Scientist: The target is a helix-turn-helix transcriptional regulator from Stenotrophomonas: MPKTIYRPEYAVLVELVREMRLKAGLTQTEVSNELGVTQSHLSDVETGTRRLDLIELRDLASVCRVPLKDVVNEFEVRLKKKRMTGKRQLA

The starting binder is a nanobody: EVQLVESGGGLVQPGGSLRLSCAASGGTFDILRMGWFRQAPGKEREFVAAINRETGSTAYADSVKGRFTISADNSKNTAYLQMNSLKPEDTAVYYCAKMLGRIPLDWGQGTLVTVSS

Folding the sequences together gives this model.
Amino acid sequence: MPKTIYRPEYAVLVELVREMRLKAGLTQTEVSNELGVTQSHLSDVETGTRRLDLIELRDLASVCRVPLKDVVNEFEVRLKKKRMTGKRQLA
Amino acid sequence: EVQLVESGGGLVQPGGSLRLSCAASGGTFDILRMGWFRQAPGKEREFVAAINRETGSTAYADSVKGRFTISADNSKNTAYLQMNSLKPEDTAVYYCAKMLGRIPLDWGQGTLVTVSS
């Protein structure tokens, strides 16, 4: 499988994940403790250094009190907007 | 990004009614959840109501239950807040928000509601 962490679409995901945590009013330490991971593990996730699979995304959203469906919907909305403002949508 | 424009605020007597509107624009119109918040002078912004536009599910702050009704017209990309039995305590700037779960992501500029005799 190609390395998705280098794709522009992955940047949209990590930006959303970070924003979700920040706007939920939670620190990386609080979220990582709830998930049973180190704070540096979560920091790597939020910078795109560490991959995030669907189950991990679901768990992270649950800590922030956000349904996974909401996260997926917002991700798709942001992808559409990025394509509309970027050159890629016209190819 | 998405633009939210509130309207319908104004001056009203206690016991009166107002209907606020929040029109969402900016293309795709894929806003799953919309909500209303309010901010009285000198206070923190507080939750009022939210609606899931897909399911019709709603939520309300205890202080407005039975008096306020949130609804949506998906064809117009608009959410409404029907405010009945208004009290002076409801005086605030009312903000529409795009929601992620219970988290407000984007805000409108607000519409002032003044309830005064």

Both are numbered sequentially along the chain. How does the nanobody sit?

Colleague: Its CDR3 lies across target helix residues M20, K23, A24, D70 and E74 and loop residue V66, while CDR1 and CDR2 add salt bridges. All structures here are computer models, and all binding outcomes are predictions from them rather than measurements.

Scientist: In CDR3, L100 packs against the target's M20, V66, D70 and E74, and G101's backbone hydrogen-bonds to D70. How does L100→M/G101→K compare with the starting design, our baseline?

Colleague: It is predicted to bind far more weakly, with no reliable pose. Lysine may crowd a close backbone approach, though methionine could also be responsible.

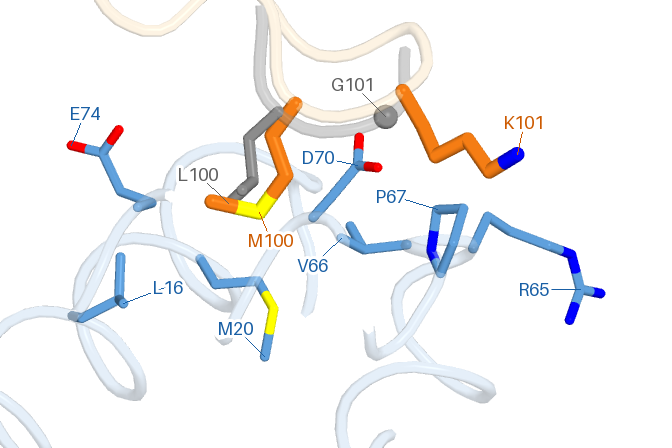
L100→M/G101→K overlaid on the baseline pose near target M20, V66 and D70, with old side chains gray, new ones orange and target residues blue. Throughout, dashed lines are the polar contacts of just the one model drawn; a bond that most other predictions lack is treated as absent in the text.

Scientist: The binder's E54, in CDR2, forms a salt bridge with target K69. Does E54→M/L100→P damage binding?

Colleague: It does, severely, in the prediction, and no clear placement emerges. Methionine cannot keep the salt bridge, and proline may distort CDR3.

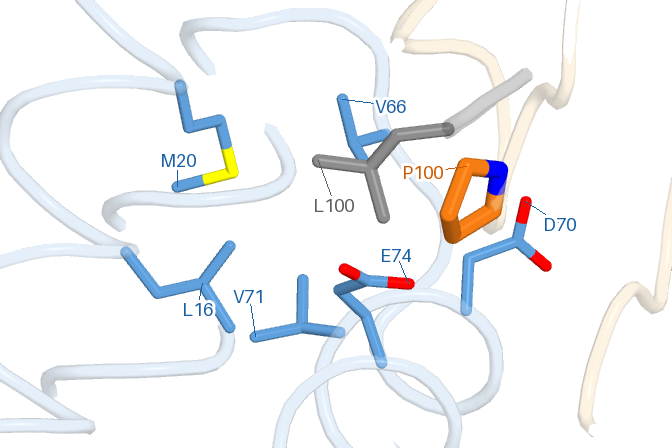
L100→P overlaid on the baseline pose near target M20, V66 and E74.

Scientist: CDR3's I103 rests against target K23, A24 and V66. Does L100→W/I103→F tend to improve or spoil binding?

Colleague: It is expected to spoil it badly. The model finds no convincing fit, perhaps because two aromatic rings need more room than this patch offers.

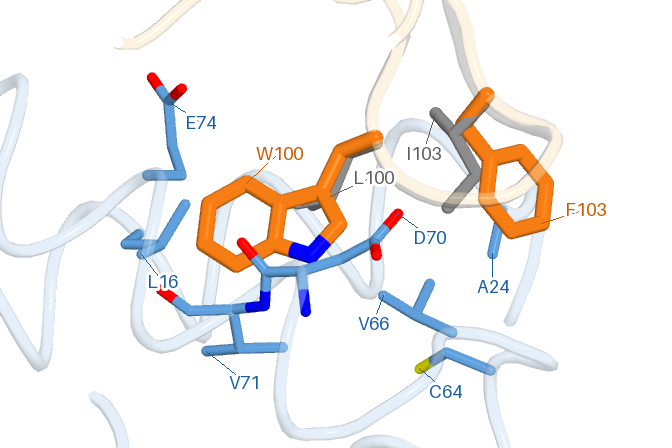
L100→W/I103→F overlaid on the baseline pose near target A24, V66 and D70.

Scientist: CDR1's D30 pairs with target K80 and makes a backbone hydrogen bond to N73. CDR3's L105 makes one to K23 and packs against E74. Is D30→E/L105→G a worse binder?

Colleague: Yes, far worse by prediction, with an uncertain pose. Glutamate preserves the charge, so I suspect the lost leucine packing, but the substitutions aren't separated.

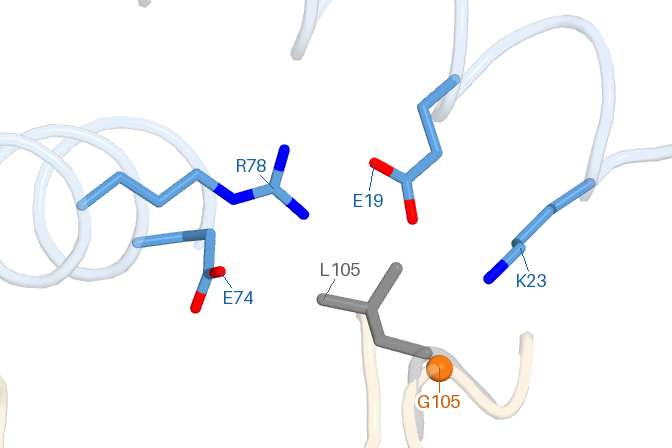
L105→G overlaid on the baseline pose near target K23 and E74.

Scientist: Binder P104 only grazes target K23, while G101 bonds to D70. How does G101→R/P104→G compare?

Colleague: Predicted binding is much weaker, and the complex is poorly defined. Arginine may not fit where glycine sits, and losing proline could loosen the loop.

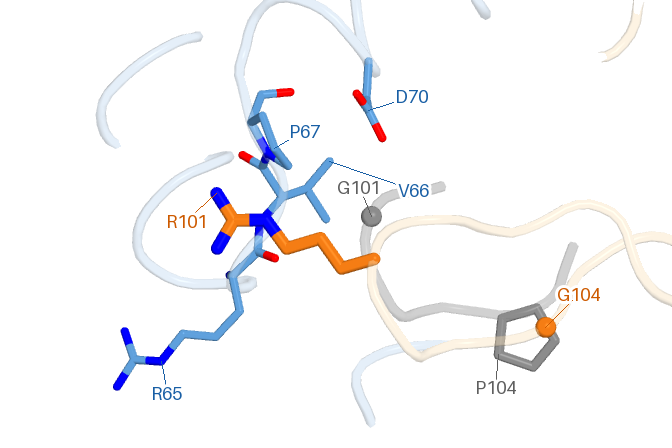
G101→R/P104→G overlaid on the baseline pose near target R65, V66 and D70.

Scientist: Does E54→P/G101→Y, replacing the partners of target K69 and D70, harm binding?

Colleague: It does; modelled binding suffers greatly, leaving no dependable pose. Three different large side chains at 101 now accompany losses, suggesting little space there, although each comes with another substitution.

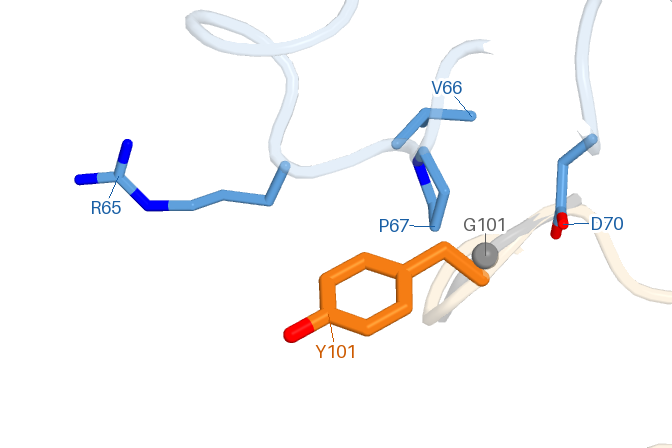
G101→Y overlaid on the baseline pose near target P67 and D70.

Scientist: Binder R33, in CDR1, forms a salt bridge with target D70, and K98, in CDR3, forms one with E74. Does R33→K/K98→M help or hurt?

Colleague: It is predicted to hurt a great deal, and the placement becomes unreliable. Methionine leaves E74 without its positive partner, and lysine may not reproduce arginine's reach.

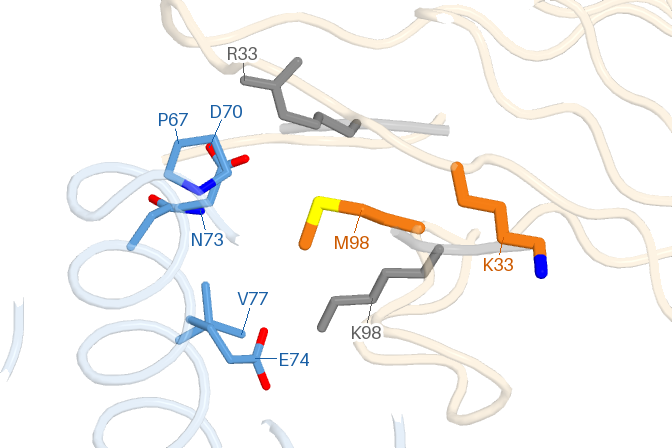
R33→K/K98→M near target D70 and E74.

Scientist: CDR1's L32 packs against target D70, and L105 against E74. Is L32→F/L105→A worse than the baseline?

Colleague: Yes, much worse in the model, with no settled pose. The ring might crowd D70, or alanine might be too short to cover E74.

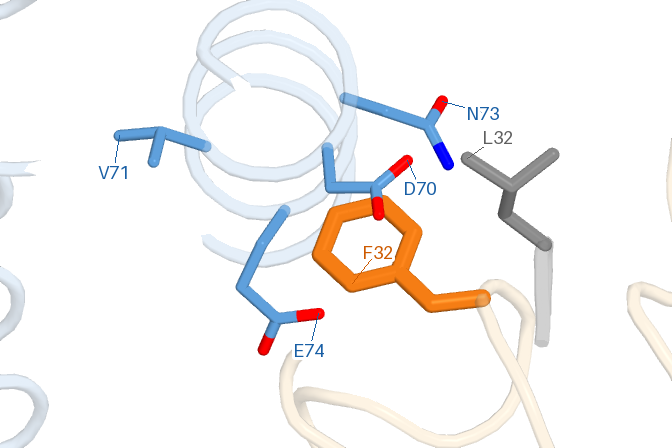
L32→F near target D70, N73 and E74.

Scientist: How does D30→L/L100→F compare, altering the binder's contacts with K80 and the M20–V66 patch?

Colleague: It is predicted to bind more weakly, though the drop is less extreme than the earlier ones. The pose is again uncertain. Leucine gives up the salt bridge, and phenylalanine may suit the patch poorly.

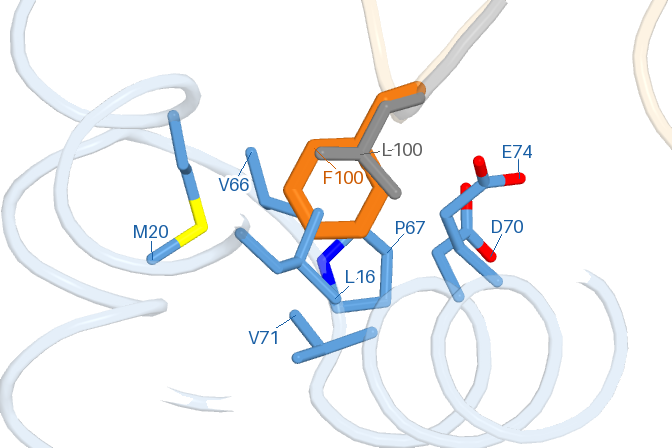
L100→F overlaid on the baseline pose near target M20, V66 and D70.

Scientist: CDR2's N52 has no consistent target contact, while L100 lies on that same patch. Does N52→Y/L100→I damage binding?

Colleague: It doesn't; predicted binding improves, and this mutant becomes the baseline. Y52 packs against target D70 and hydrogen-bonds to it, I100 keeps leucine's partners, and I103 gains contact with M20. Meanwhile, R33 loses its hold on D70, and D30 its bond to N73. Tyrosine's longer reach plausibly helps, but isoleucine may share the credit.

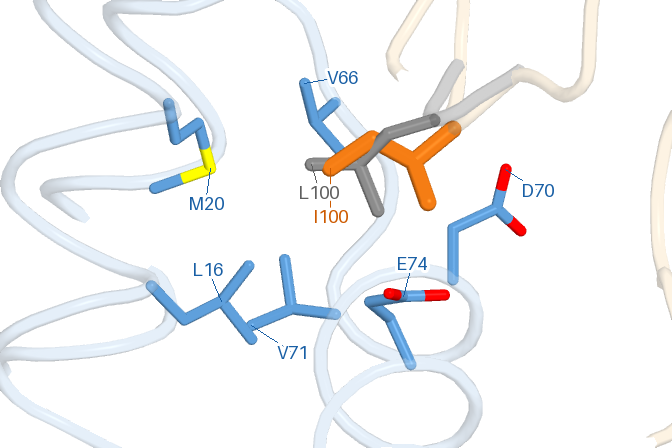
L100→I near target M20, V66, D70 and E74.

Scientist: Binder I100 and I103 now both touch target M20 and V66. Does I100→F/I103→L improve or spoil binding?

Colleague: The prediction is that it spoils it badly, with no trustworthy pose. Both stay hydrophobic, so shape probably matters as well as greasiness.

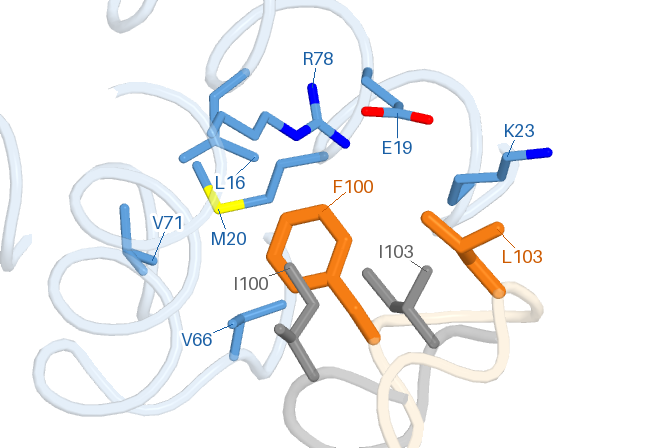
I100→F/I103→L near target M20, K23 and V66.

Scientist: CDR2's R53 makes no lasting contact, and CDR3's R102 packs against target R65, a like charge. Is R53→L/R102→Q a worse binder?

Colleague: No, it is predicted to bind better, and it is the new baseline. Q102 still packs against R65, and their backbones now hydrogen-bond, while I103 loses touch with M20. L53 makes no steady contact either, so relief of repulsion at 102 is the likelier explanation, though it isn't isolated.

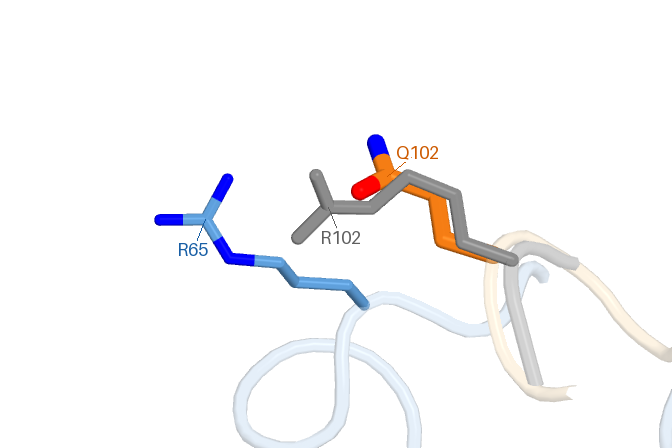
R102→Q beside target R65.

Scientist: Binder I103 is left touching K23, A24 and V66. How does I103→V compare?

Colleague: It is expected to bind more tightly, so it carries forward. Valine keeps the same three partners with one carbon fewer. It may fit more comfortably, but the contacts don't explain the gain.

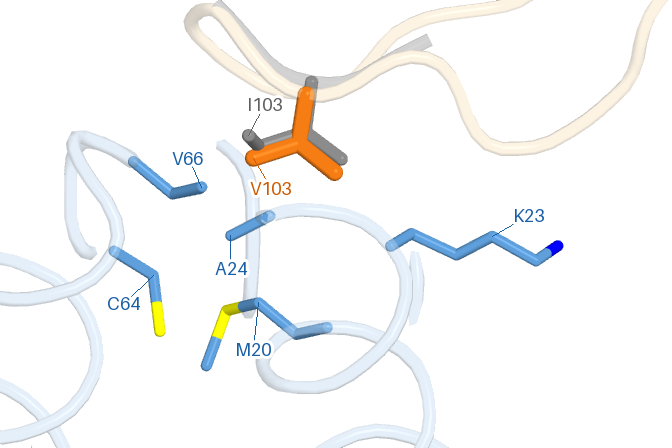
I103→V near target K23, A24 and V66.

Scientist: CDR1's G27 has no regular target contact, whereas I100 covers M20, V66, D70 and E74. Does G27→K/I100→D impair binding?

Colleague: It does, drastically, in the model, and no firm pose remains. Aspartate would put a negative charge against hydrophobic residues and beside two acids, making it the likelier cause.

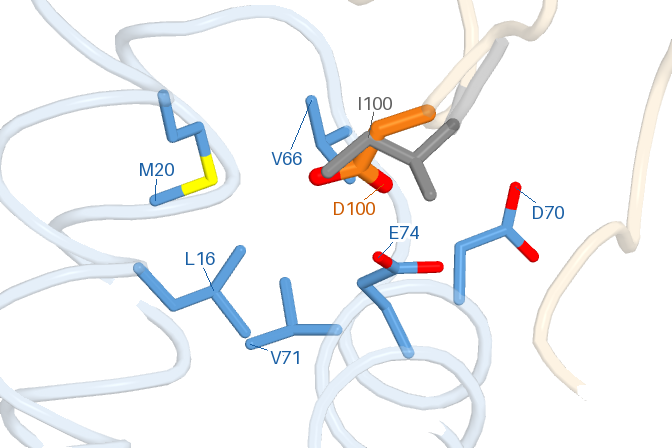
I100→D overlaid on the baseline pose near target M20, D70 and E74.

Scientist: Binder D30 now rests on target V77, and L105 packs against E19 and E74 while its backbone bonds to K23. Does D30→Y/L105→D help or hurt?

Colleague: It is predicted to hurt greatly, with the placement unresolved. Aspartate would lose leucine's packing and could repel both glutamates; tyrosine's part is unclear.

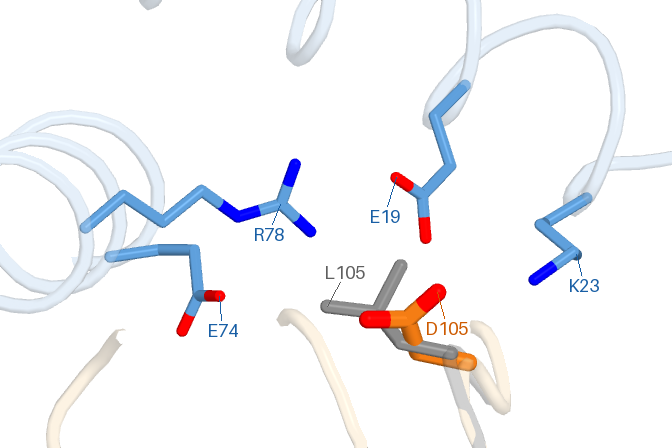
L105→D overlaid on the baseline pose near target E19, K23 and E74.

Scientist: Binder Y52 both packs against and hydrogen-bonds to D70. Is Y52→L worse?

Colleague: Yes, far worse by prediction, without a credible pose. This lone substitution shows that the baseline depends on tyrosine, probably for its hydroxyl, its ring or both.

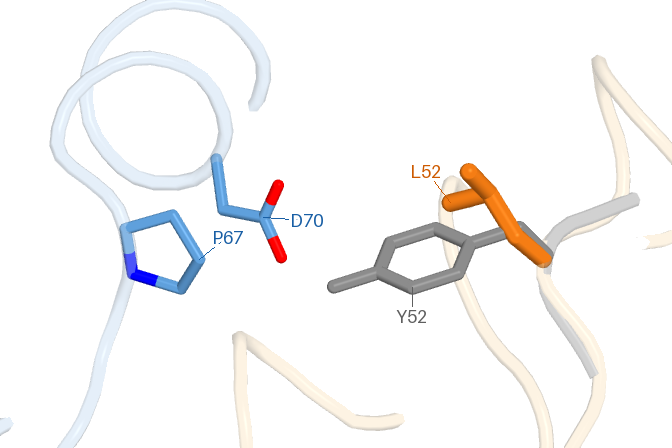
Y52→L overlaid on the baseline pose near target P67 and D70.

Scientist: CDR1's F29 just brushes target V77, and K98 pairs with E74. How does F29→A/K98→R compare?

Colleague: Modelled binding is tighter, making this the baseline. A29 has no steady contact, and R98 keeps the salt bridge despite lying near the target's positive R78. Arginine's broad charged group may engage E74 better, but removing the phenylalanine could also contribute.

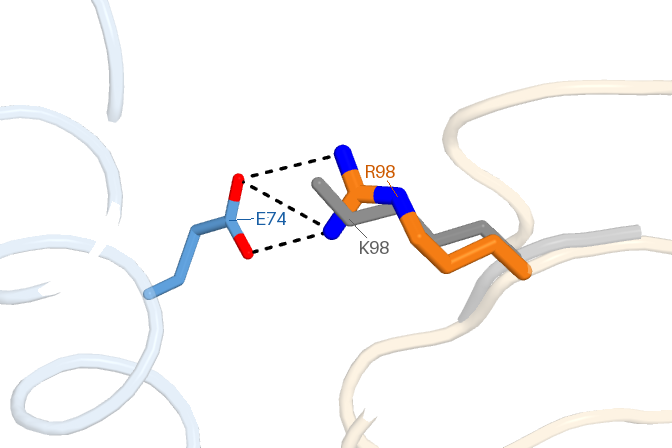
K98→R beside target E74.

Scientist: Binder I100 still sits against M20, V66, D70 and E74. Does I100→Y damage binding?

Colleague: It does; predicted binding falls sharply, and the pose is undetermined. This time position 100 changes alone, supporting the idea that an aromatic ring fits poorly there.

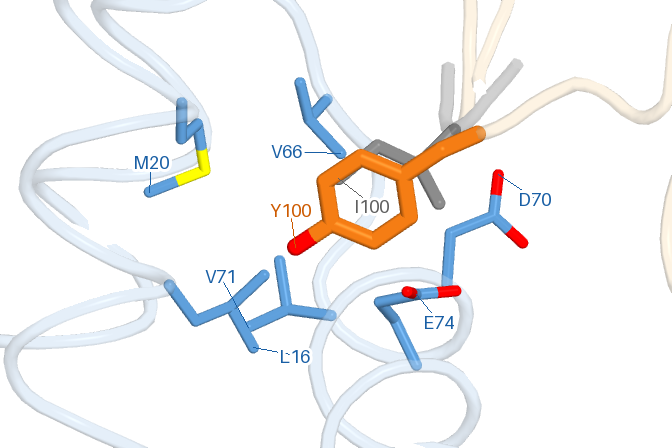
I100→Y near target M20, V66, D70 and E74.

Scientist: Binder R98 pairs with E74, and V103 lies against K23, A24 and V66. Does R98→K/V103→E improve or spoil binding?

Colleague: It is expected to spoil it severely, with no assured placement. Earlier baselines tolerate K98, so I suspect glutamate, whose charge would sit against A24 and V66.

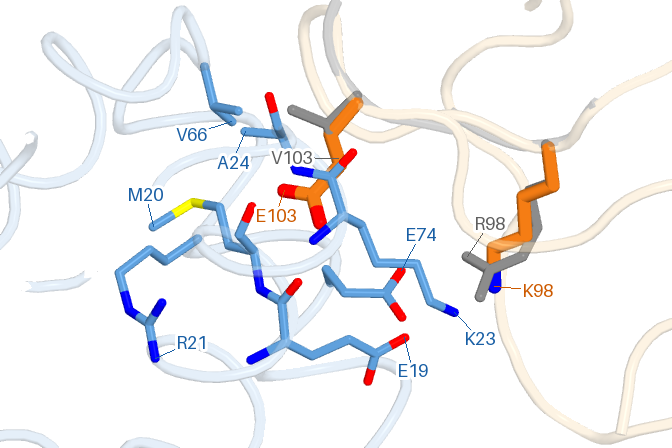
R98→K/V103→E overlaid on the baseline pose near target A24, V66 and E74.

Scientist: Which design is best overall?

Colleague: The one carrying F29→A/N52→Y/R53→L/K98→R/L100→I/R102→Q/I103→V. It is predicted to bind far better than the start, with a confidently modelled interface. Its sequence is: EVQLVESGGGLVQPGGSLRLSCAASGGTADILRMGWFRQAPGKEREFVAAIYLETGSTAYADSVKGRFTISADNSKNTAYLQMNSLKPEDTAVYYCARMIGQVPLDWGQGTLVTVSS

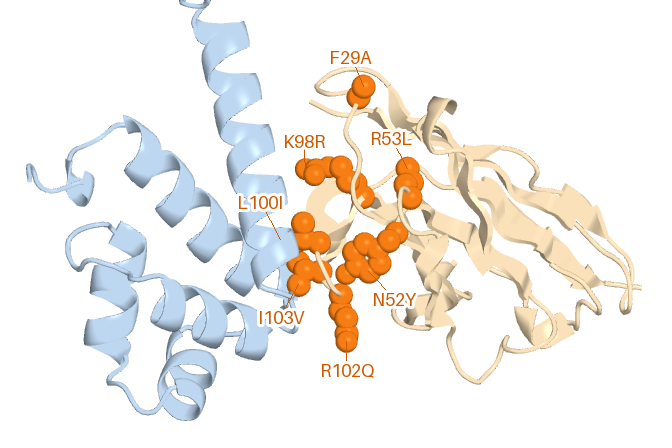
The whole final complex, with the target pale blue, the binder pale orange and side chains that differ from the start as orange spheres.

Scientist: What does this target want from a binder?

Colleague: The predictions favor compact, branched hydrophobic side chains on the patch around target M20, A24 and V66: isoleucine at binder position 100 and valine at 103. Target D70 is met by the binder's Y52, L32 and G101 backbone. E74 takes a positive partner at 98, here arginine, and packing from L105, whose backbone bonds to K23. Beside target R65, neutral glutamine at 102 appears preferable to arginine.

The predictions argue most directly against leucine at 52 and tyrosine at 100. From paired substitutions, and so less certainly, they also discourage other aromatics at 100, large side chains at 101, loss of charge at 98, shrinking L105, and acids at 100, 103 or 105.